# Nanobody design against Complex 1 LYR protein domain-containing protein from Chloropicon

Target sequence: MASSTQVGHLFRQYMRAAQKFPDVNVREFLKRRGREEFRKHANETDGTKLKKIITEGEKSIAMIERTSLVYGIYAPKHPSVLMK

Starting nanobody, numbered sequentially along the chain: QVQLQESGGGLVQPGGSLRLSCAASGSISTMLRSGWYRQVPGKERELVATILFFGYATFADSARGRFTISRGNAKNTVYLQMNNLKPEDTAVYYCWSIFSGEGTEPTWGQGTQVTVSS

Co-folded model of the target and the binder:
């Protein structure tokens, strides 16, 4: 069964994935979005909803990690990269 | 076979607005990174805007402040809202996307013409 402890572990995994993103502006965007999403679910107790949060969060982490790996490969020049 | 189809182009007066759509078909995987390029005949394609699957967006200087980019998560669709259009925005607009299940190569659409003229 999904639990609030699992949501806490998920949030830490998410933050580690976000920290690995190679662009500082994207990292901070992801961290802010993650804190907002975690707070939204902080008091959730319904097991079905918790299971969905865990499942969707795991998918998001995997996609963030894949996006981080391909970020510069086929990207046109990024304004964030050029700002300095 | 993933395919992208643009729509929403057309003729508009300077100062007007258009909303371009790019819809994916033939795939259930997520658009990880998507965007719009434009091309004036005889010139190289120019980046207009990009968006990551979690909503982070970037814009070329020529588009910043006038254009917005968004995703329709449930439909694997990307939108470009273009406001305050200028004659120099006249081009063929192409969407592109990198999908989670399709390797690292972008898929490109066929293009949609935008013409800004009085």
């Amino acid at each position: 069964m999904a639990s609030s402890t699992q949501v806490g572990h998920l949030f830490r995994q998410y933050m580690r994935a976000a920290q690995k993103f190679p662009d500082v502006n994207v990292r901070e965007f992801l961290k802010r979005r993650g804190r907002e999403e975690f707070r939204k679910h902080a008091n959730e107790t319904d097991g079905t909803k918790l299971k969905k949060i865990i499942t969707e969060g795991e998918k998001s982490i995997a996609m963030i990690e894949r996006t981080s790996l391909v970020y510069g490969i086929y990207a046109p020049k990024h304004p964030s990269v050029l700002m300095k | 076979q993933v395919q992208l189809q643009e729509s929403g182009g057309g003729l508009v007066q300077p100062g007007g607005s258009l909303r371009l759509s790019c819809a994916a078909s033939g795939s259930i995987s997520t658009m990880l990174r998507s965007g719009w390029y434009r091309q004036v005949p005889g010139k190289e394609r120019e980046l207009v805007a990009t968006i990551l699957f979690f909503g982070y967006a970037t814009f070329a200087d020529s588009a910043r402040g006038r254009f917005t980019i968004s995703r329709g998560n449930a439909k694997n669709t990307v939108y470009l809202q273009m406001n305050n259009l200028k004659p120099e925005d006249t081009a063929v607009y192409y969407c592109w996307s990198i999908f989670s299940g399709e390797g690292t190569e972008p898929t490109w659409g066929q293009g949609t013409q935008v013409t800004v003229s009085s």

Every structure and binding outcome described here is computed rather than measured.

## Position 106 in CDR3

With Pro106Leu, predicted binding comes out about equal to that of the reference, meaning the best design so far, here the starting nanobody. Neither proline nor leucine keeps a steady contact with the target. Small rearrangements elsewhere, including new CDR2 contacts with target Thr67, bring no net gain, and Pro106 stays.

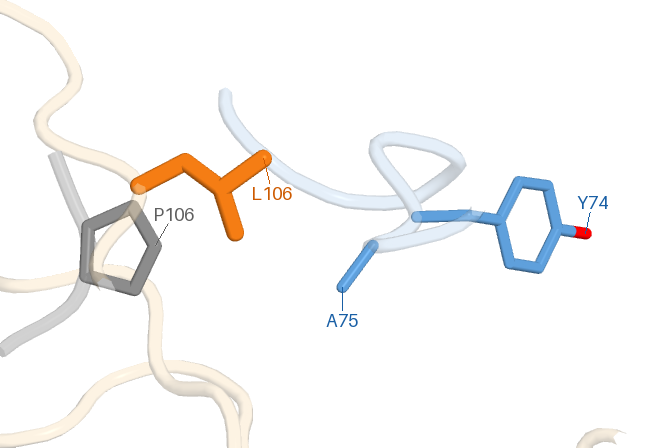
Pro106Leu near target Tyr74 and Ala75, with the old side chain in gray, the new one in orange and target residues in blue. Dashes in these pictures mark polar contacts in a single prediction; the description keeps to bonds found in a majority of the models.

## CDR2 and the hydrophobic patch around target Phe29

After Phe54Tyr, the binder is predicted to hold the target far more loosely than the reference does. Binder Phe54 nestles among target Phe21, Val26, Phe29, Leu30 and Ile64 and makes a backbone hydrogen bond with target Arg33. The tyrosine design has no reliable modelled placement. Its added hydroxyl may be hard to fit into such oily surroundings, and Phe54 is kept.

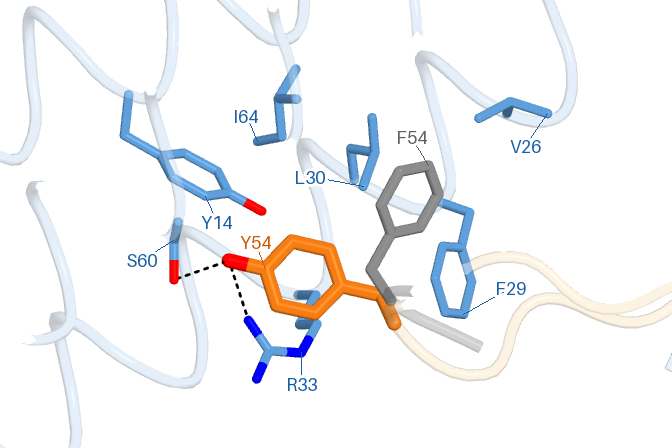
Phe54Tyr with target Val26, Phe29, Leu30, Arg33 and Ile64.

Together, Phe53Leu, Gly55Val and Pro106Met appear highly detrimental to predicted binding. In the reference, binder Phe53 rests against target Met63 and Ile64, Gly55 only grazes target Phe29, and Pro106 has no lasting contact. The new design cannot be placed with confidence. Valine might strain a turn that relies on glycine's flexibility, but the effects cannot be separated, and all three mutations are dropped.

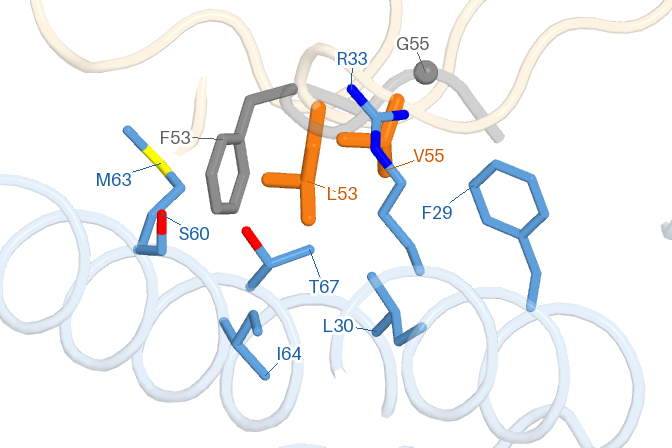
Phe53Leu and Gly55Val with target Phe29, Met63, Ile64 and Thr67.

With Tyr56Thr, computed binding comes out much weaker than for the reference. The binder's tyrosine lies across target Asn25, Val26 and Phe29, whereas the threonine design finds no dependable binding position. A short, branched side chain probably cannot cover the surface that the ring does, so Tyr56 remains.

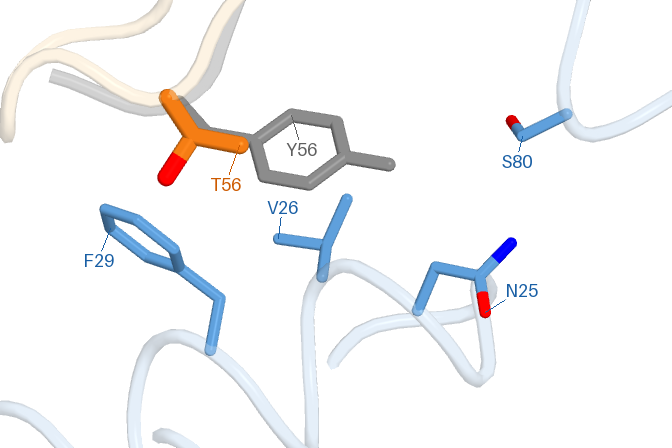
Tyr56Thr with target Asn25, Val26 and Phe29, the variant laid onto the earlier design's pose.

## CDR3 at target Arg66

After Ser100Asp, the binder is expected to hold the target more tightly than the reference does. Serine offers a backbone hydrogen bond with target Arg66, while aspartate lies against that arginine and forms a salt bridge with it. The charge pairing is the likely source of the gain, although the binder also shifts: its Ile98 reaches target Val70 and its Trp96 leaves target Pro76. This design becomes the reference.

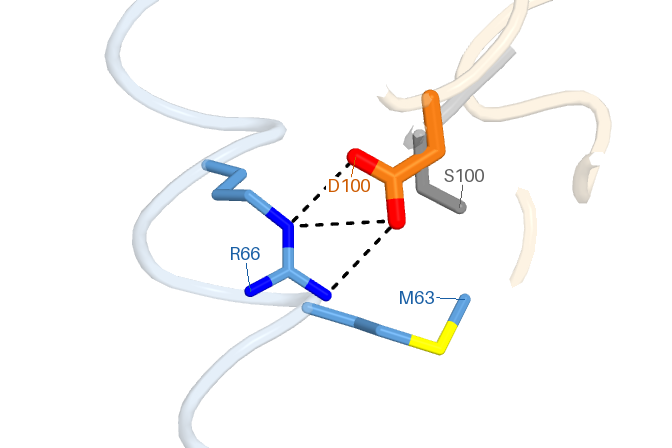
Ser100Asp with target Met63 and Arg66.

## CDR2 positions 59 and 54

Phe59Pro appears inconsequential for predicted binding. Neither side chain consistently touches the target, which may explain why so different a residue is tolerated. The binder's modelled position shifts without any clear benefit, and the reference keeps Phe59.

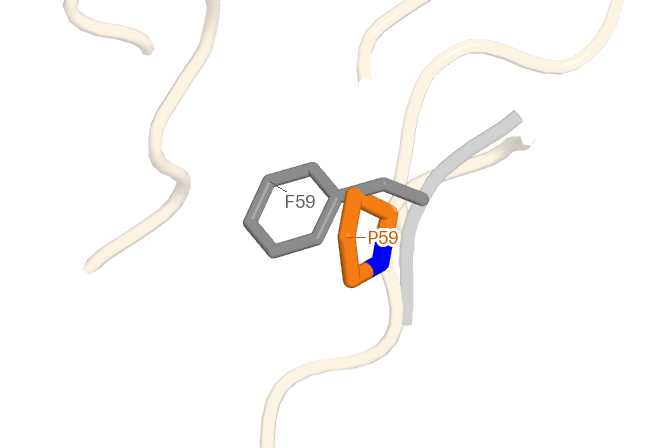
Phe59Pro, with the old binder laid onto the new pose and no target residue close enough to draw.

With Phe54Leu, predicted binding comes out weaker than for the reference. Leucine retains target Leu30, Ile64 and the backbone hydrogen bond with target Arg33, but loses Phe21, Val26 and Phe29. It is suitably nonpolar, yet seems too small to span the patch. The binder shifts and picks up target Pro76, His78 and Pro79 through other residues, which does not make up the loss. The mutation is discarded.

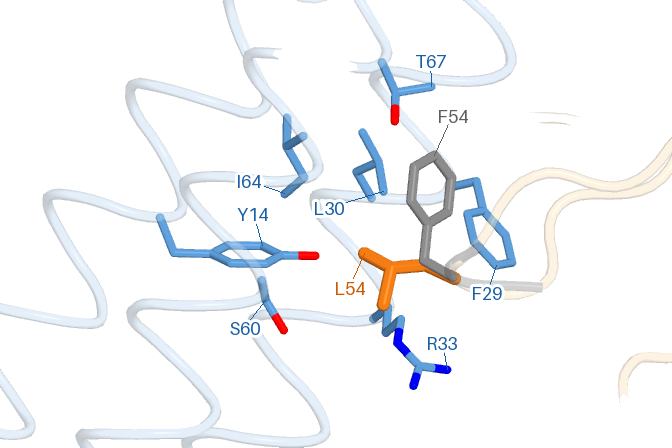
Phe54Leu with target Phe29, Leu30, Arg33 and Ile64.

After Phe54Trp, the modelled binder holds on far more loosely than the reference does. No credible arrangement of the complex emerges to replace phenylalanine's fit between target Phe21, Phe29 and Ile64. Taken with the tyrosine and leucine designs, this suggests a snug site that wants a nonpolar ring and has little room for anything larger. Phe54 stays.

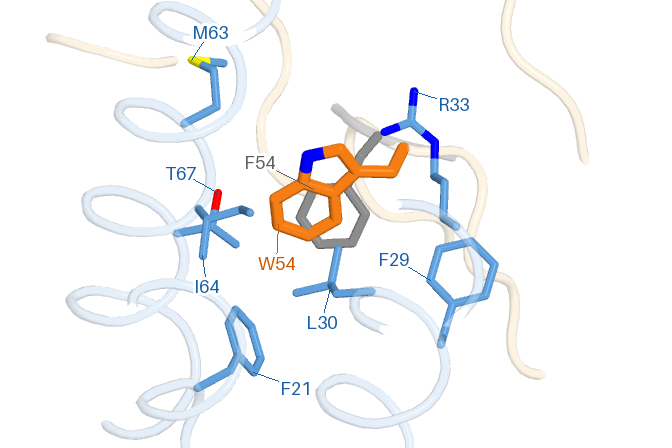
Phe54Trp with target Phe21, Phe29, Leu30, Met63 and Ile64.

## CDR1 along the target helix from Met63 to Tyr74

Arg33Met in the binder appears beneficial to predicted binding. The arginine leans on target Tyr71 and hydrogen-bonds to the backbone of Tyr74. Methionine gives up that bond, keeps Tyr71 and adds Val70. A flexible, uncharged chain plausibly suits this hydrophobic face better than a partly buried charge. Although binder Leu52 loses touch with target Phe21 and Val26, the design becomes the reference, carrying Met33 and Asp100.

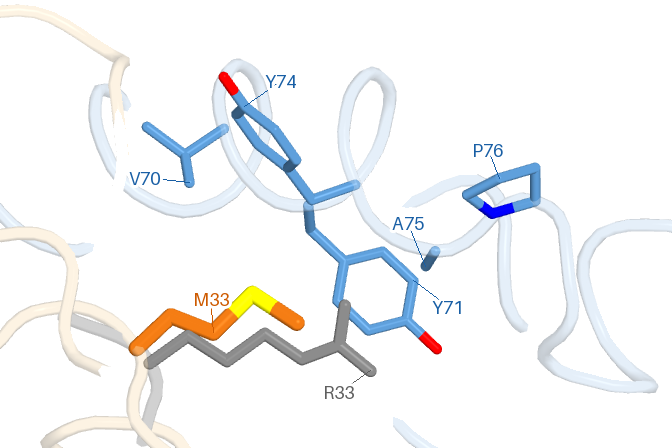
Binder Arg33Met with target Val70, Tyr71 and Tyr74.

With Leu32Thr, computed binding comes out weaker than for the reference. Leucine touches target Met63 and Arg66, while threonine keeps Met63 and trades Arg66 for Thr67. The shorter, more polar residue probably covers this stretch of helix less well. New contacts elsewhere, with target Tyr74, Leu82 and Met83, do not compensate, and Leu32 is retained.

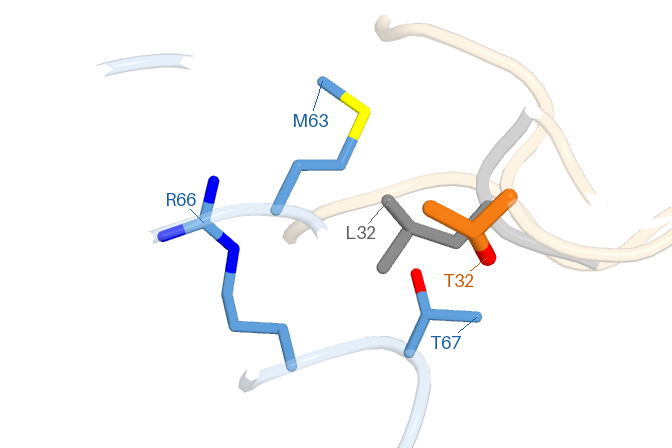
Leu32Thr with target Met63, Arg66 and Thr67.

## The three loops along the same helix

After Phe53Ser, Trp96Met and Thr104Pro, the binder is predicted to hold the target more tightly than the reference does. Binder Phe53 lies against target Met63, Ile64 and Thr67; serine keeps Met63 and hydrogen-bonds to Thr67, a natural partner for a small hydroxyl side chain. Met96 reaches target Tyr74, where tryptophan has no stable contact. Pro104 stays against target Ile73, loses threonine's backbone hydrogen bond with Tyr74 and may stiffen the loop.

Elsewhere, binder Leu52 regains target Phe21 and Val26, and Leu32 meets target Val70. No design isolates any of the three mutations, so the credit belongs to the set, and all are carried into the new reference.

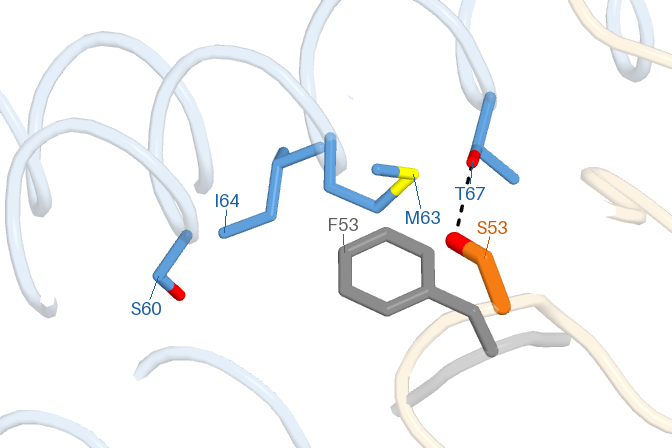
Phe53Ser with target Met63, Ile64 and Thr67.

In combination, Met31Ile, Met33Arg and Asp100Arg appear strongly detrimental to predicted binding. Position 31 makes no steady contact with either residue. Binder Arg33 touches target Tyr74, as methionine does, and adds hydrogen bonds to the backbone of Tyr71 and Tyr74. Arg100 still meets target Arg66, but like charges now face each other in place of the salt bridge. Both arginines undo earlier gains, so either could contribute to the loss. The set is rejected.

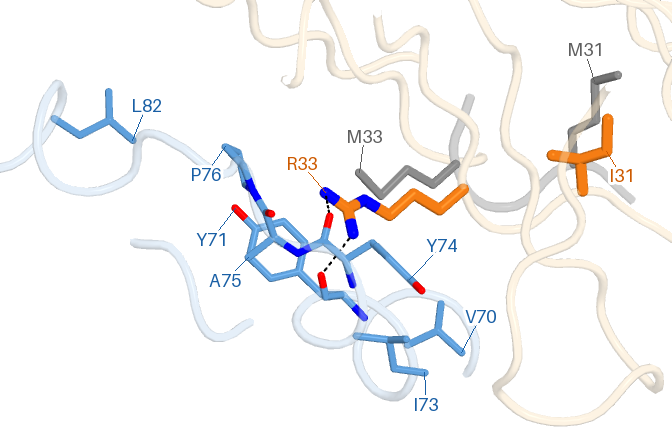
Binder Met33Arg and Met31Ile with target Val70, Tyr71 and Tyr74.

With Leu32Arg, predicted binding comes out far weaker than for the reference. Arginine keeps leucine's contacts with target Arg66 and Val70 and even adds a hydrogen bond to the Arg66 backbone, so the contacts alone do not explain the drop. The likely cost is a positive charge beside the target's arginine and a nonpolar valine. As with threonine, a more polar residue fares worse here, and Leu32 stays.

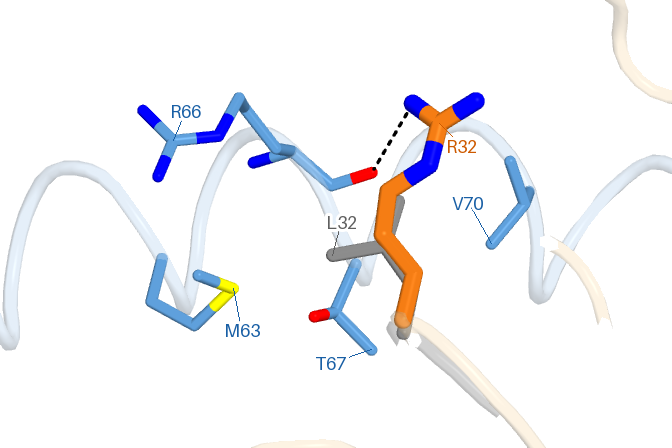
Leu32Arg with target Met63, Arg66, Thr67 and Val70.

## CDR2 from position 52 to 57, and the Arg66 contact

After Leu52Tyr, the binder is expected to hold on much more loosely than the reference does. Leucine sits among target Phe21, Val26, Thr67 and Tyr71. Tyrosine keeps all but Phe21, and the neighbouring binder Phe54 loses target Ile64. The bulkier, hydroxyl-bearing ring may disturb the close fit of the whole loop, so Leu52 is kept.

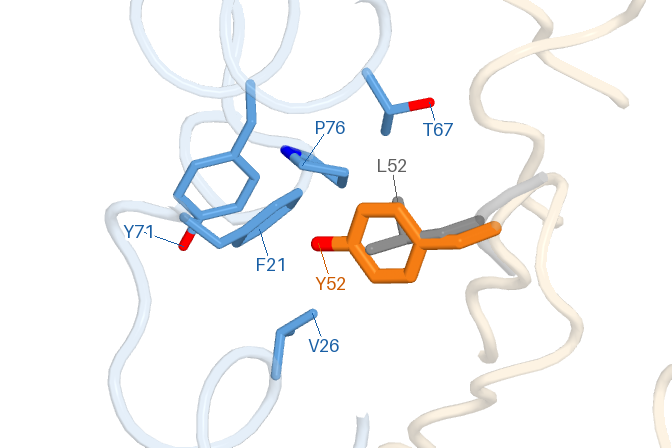
Leu52Tyr with target Phe21, Val26, Thr67 and Tyr71.

Phe54Tyr, Tyr56Gln and Asp100Asn together appear very detrimental to computed binding. Tyr54 loses target Phe21, Ile64 and the backbone hydrogen bond with target Arg33. Gln56 keeps Val26 but not Asn25 or Phe29, and neutral Asn100 only brushes target Arg66, with no salt bridge. The binder shifts, and its Ser53 parts from target Met63 and Thr67. Phe54Tyr is already very costly alone in the starting nanobody, so the share of the other two is uncertain. None is adopted.

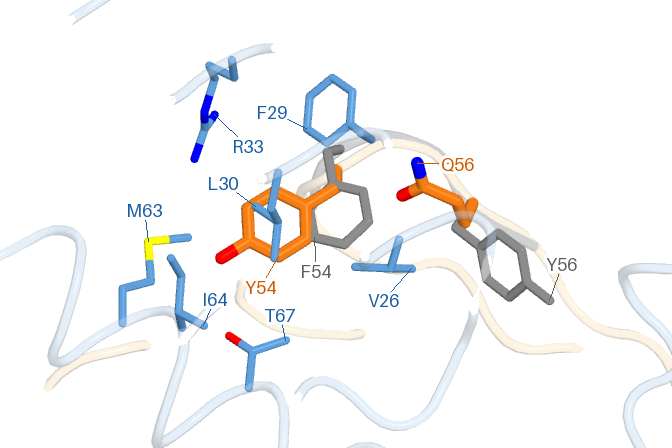
Phe54Tyr and Tyr56Gln with target Val26, Phe29, Leu30 and Ile64, the old binder laid onto the new pose.

With Ala57Thr, predicted binding comes out about equal to that of the reference. Although it adjoins binder Tyr56, this position has no regular contact with the target as alanine or as threonine. The added hydroxyl apparently has nothing to engage, and Ala57 remains.

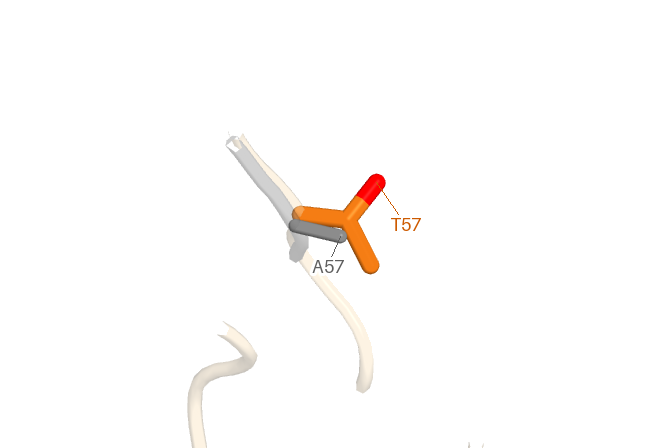
Ala57Thr, with no target residue close enough to draw.

After Tyr56Thr, now made in the current reference, the binder is predicted to hold on far more loosely. As in the starting nanobody, removing the ring that covers target Asn25, Val26 and Phe29 leaves no trustworthy model of the complex. The gains made elsewhere do not seem to relieve the dependence on Tyr56, which is retained.

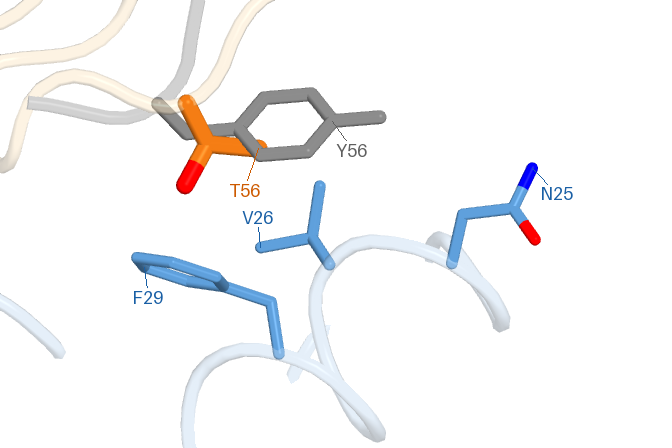
Tyr56Thr with target Asn25, Val26 and Phe29.

## The resulting complex

The best design overall carries Arg33Met, Phe53Ser, Trp96Met, Ser100Asp and Thr104Pro. It is predicted to bind far better than the starting nanobody, and its interface is modelled with confidence.

Final sequence: QVQLQESGGGLVQPGGSLRLSCAASGSISTMLMSGWYRQVPGKERELVATILSFGYATFADSARGRFTISRGNAKNTVYLQMNNLKPEDTAVYYCMSIFDGEGPEPTWGQGTQVTVSS

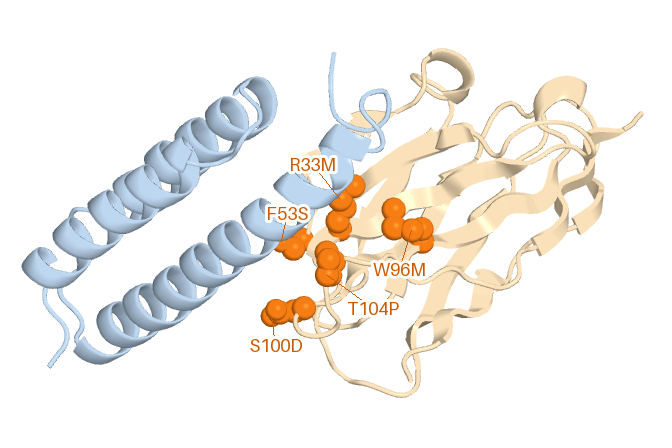
The whole final complex, with the target in pale blue, the binder in pale orange and the side chains that differ from the start as orange spheres.

## What this target wants from a binder

The predictions favor a closely fitting hydrophobic CDR2. Binder position 54 calls for phenylalanine against target Phe21, Val26, Phe29, Leu30 and Ile64, with leucine apparently too small, tryptophan too large and tyrosine too large or too polar. Position 52 prefers leucine to tyrosine, and position 56 prefers tyrosine's broad ring over target Asn25, Val26 and Phe29 to a short threonine.

Along the target's Met63 to Tyr74 helix, the models favor leucine at binder position 32, methionine at 33 and a negative charge at 100 to pair with target Arg66. Ser53 at target Thr67, Met96 at Tyr74 and Pro104 at Ile73 are supported only as a group. Binder Thr30, Tyr37 and Ile98 also touch this helix, but their preferences are untested.

The predictions argue against positive charge near target Arg66 or the Val70 to Tyr74 face, even when it brings extra hydrogen bonds, and against resizing the side chains at binder positions 52, 54 and 56. Positions 57, 59 and 106 lie outside the steady interface, and the single mutations tried there leave predicted binding about the same.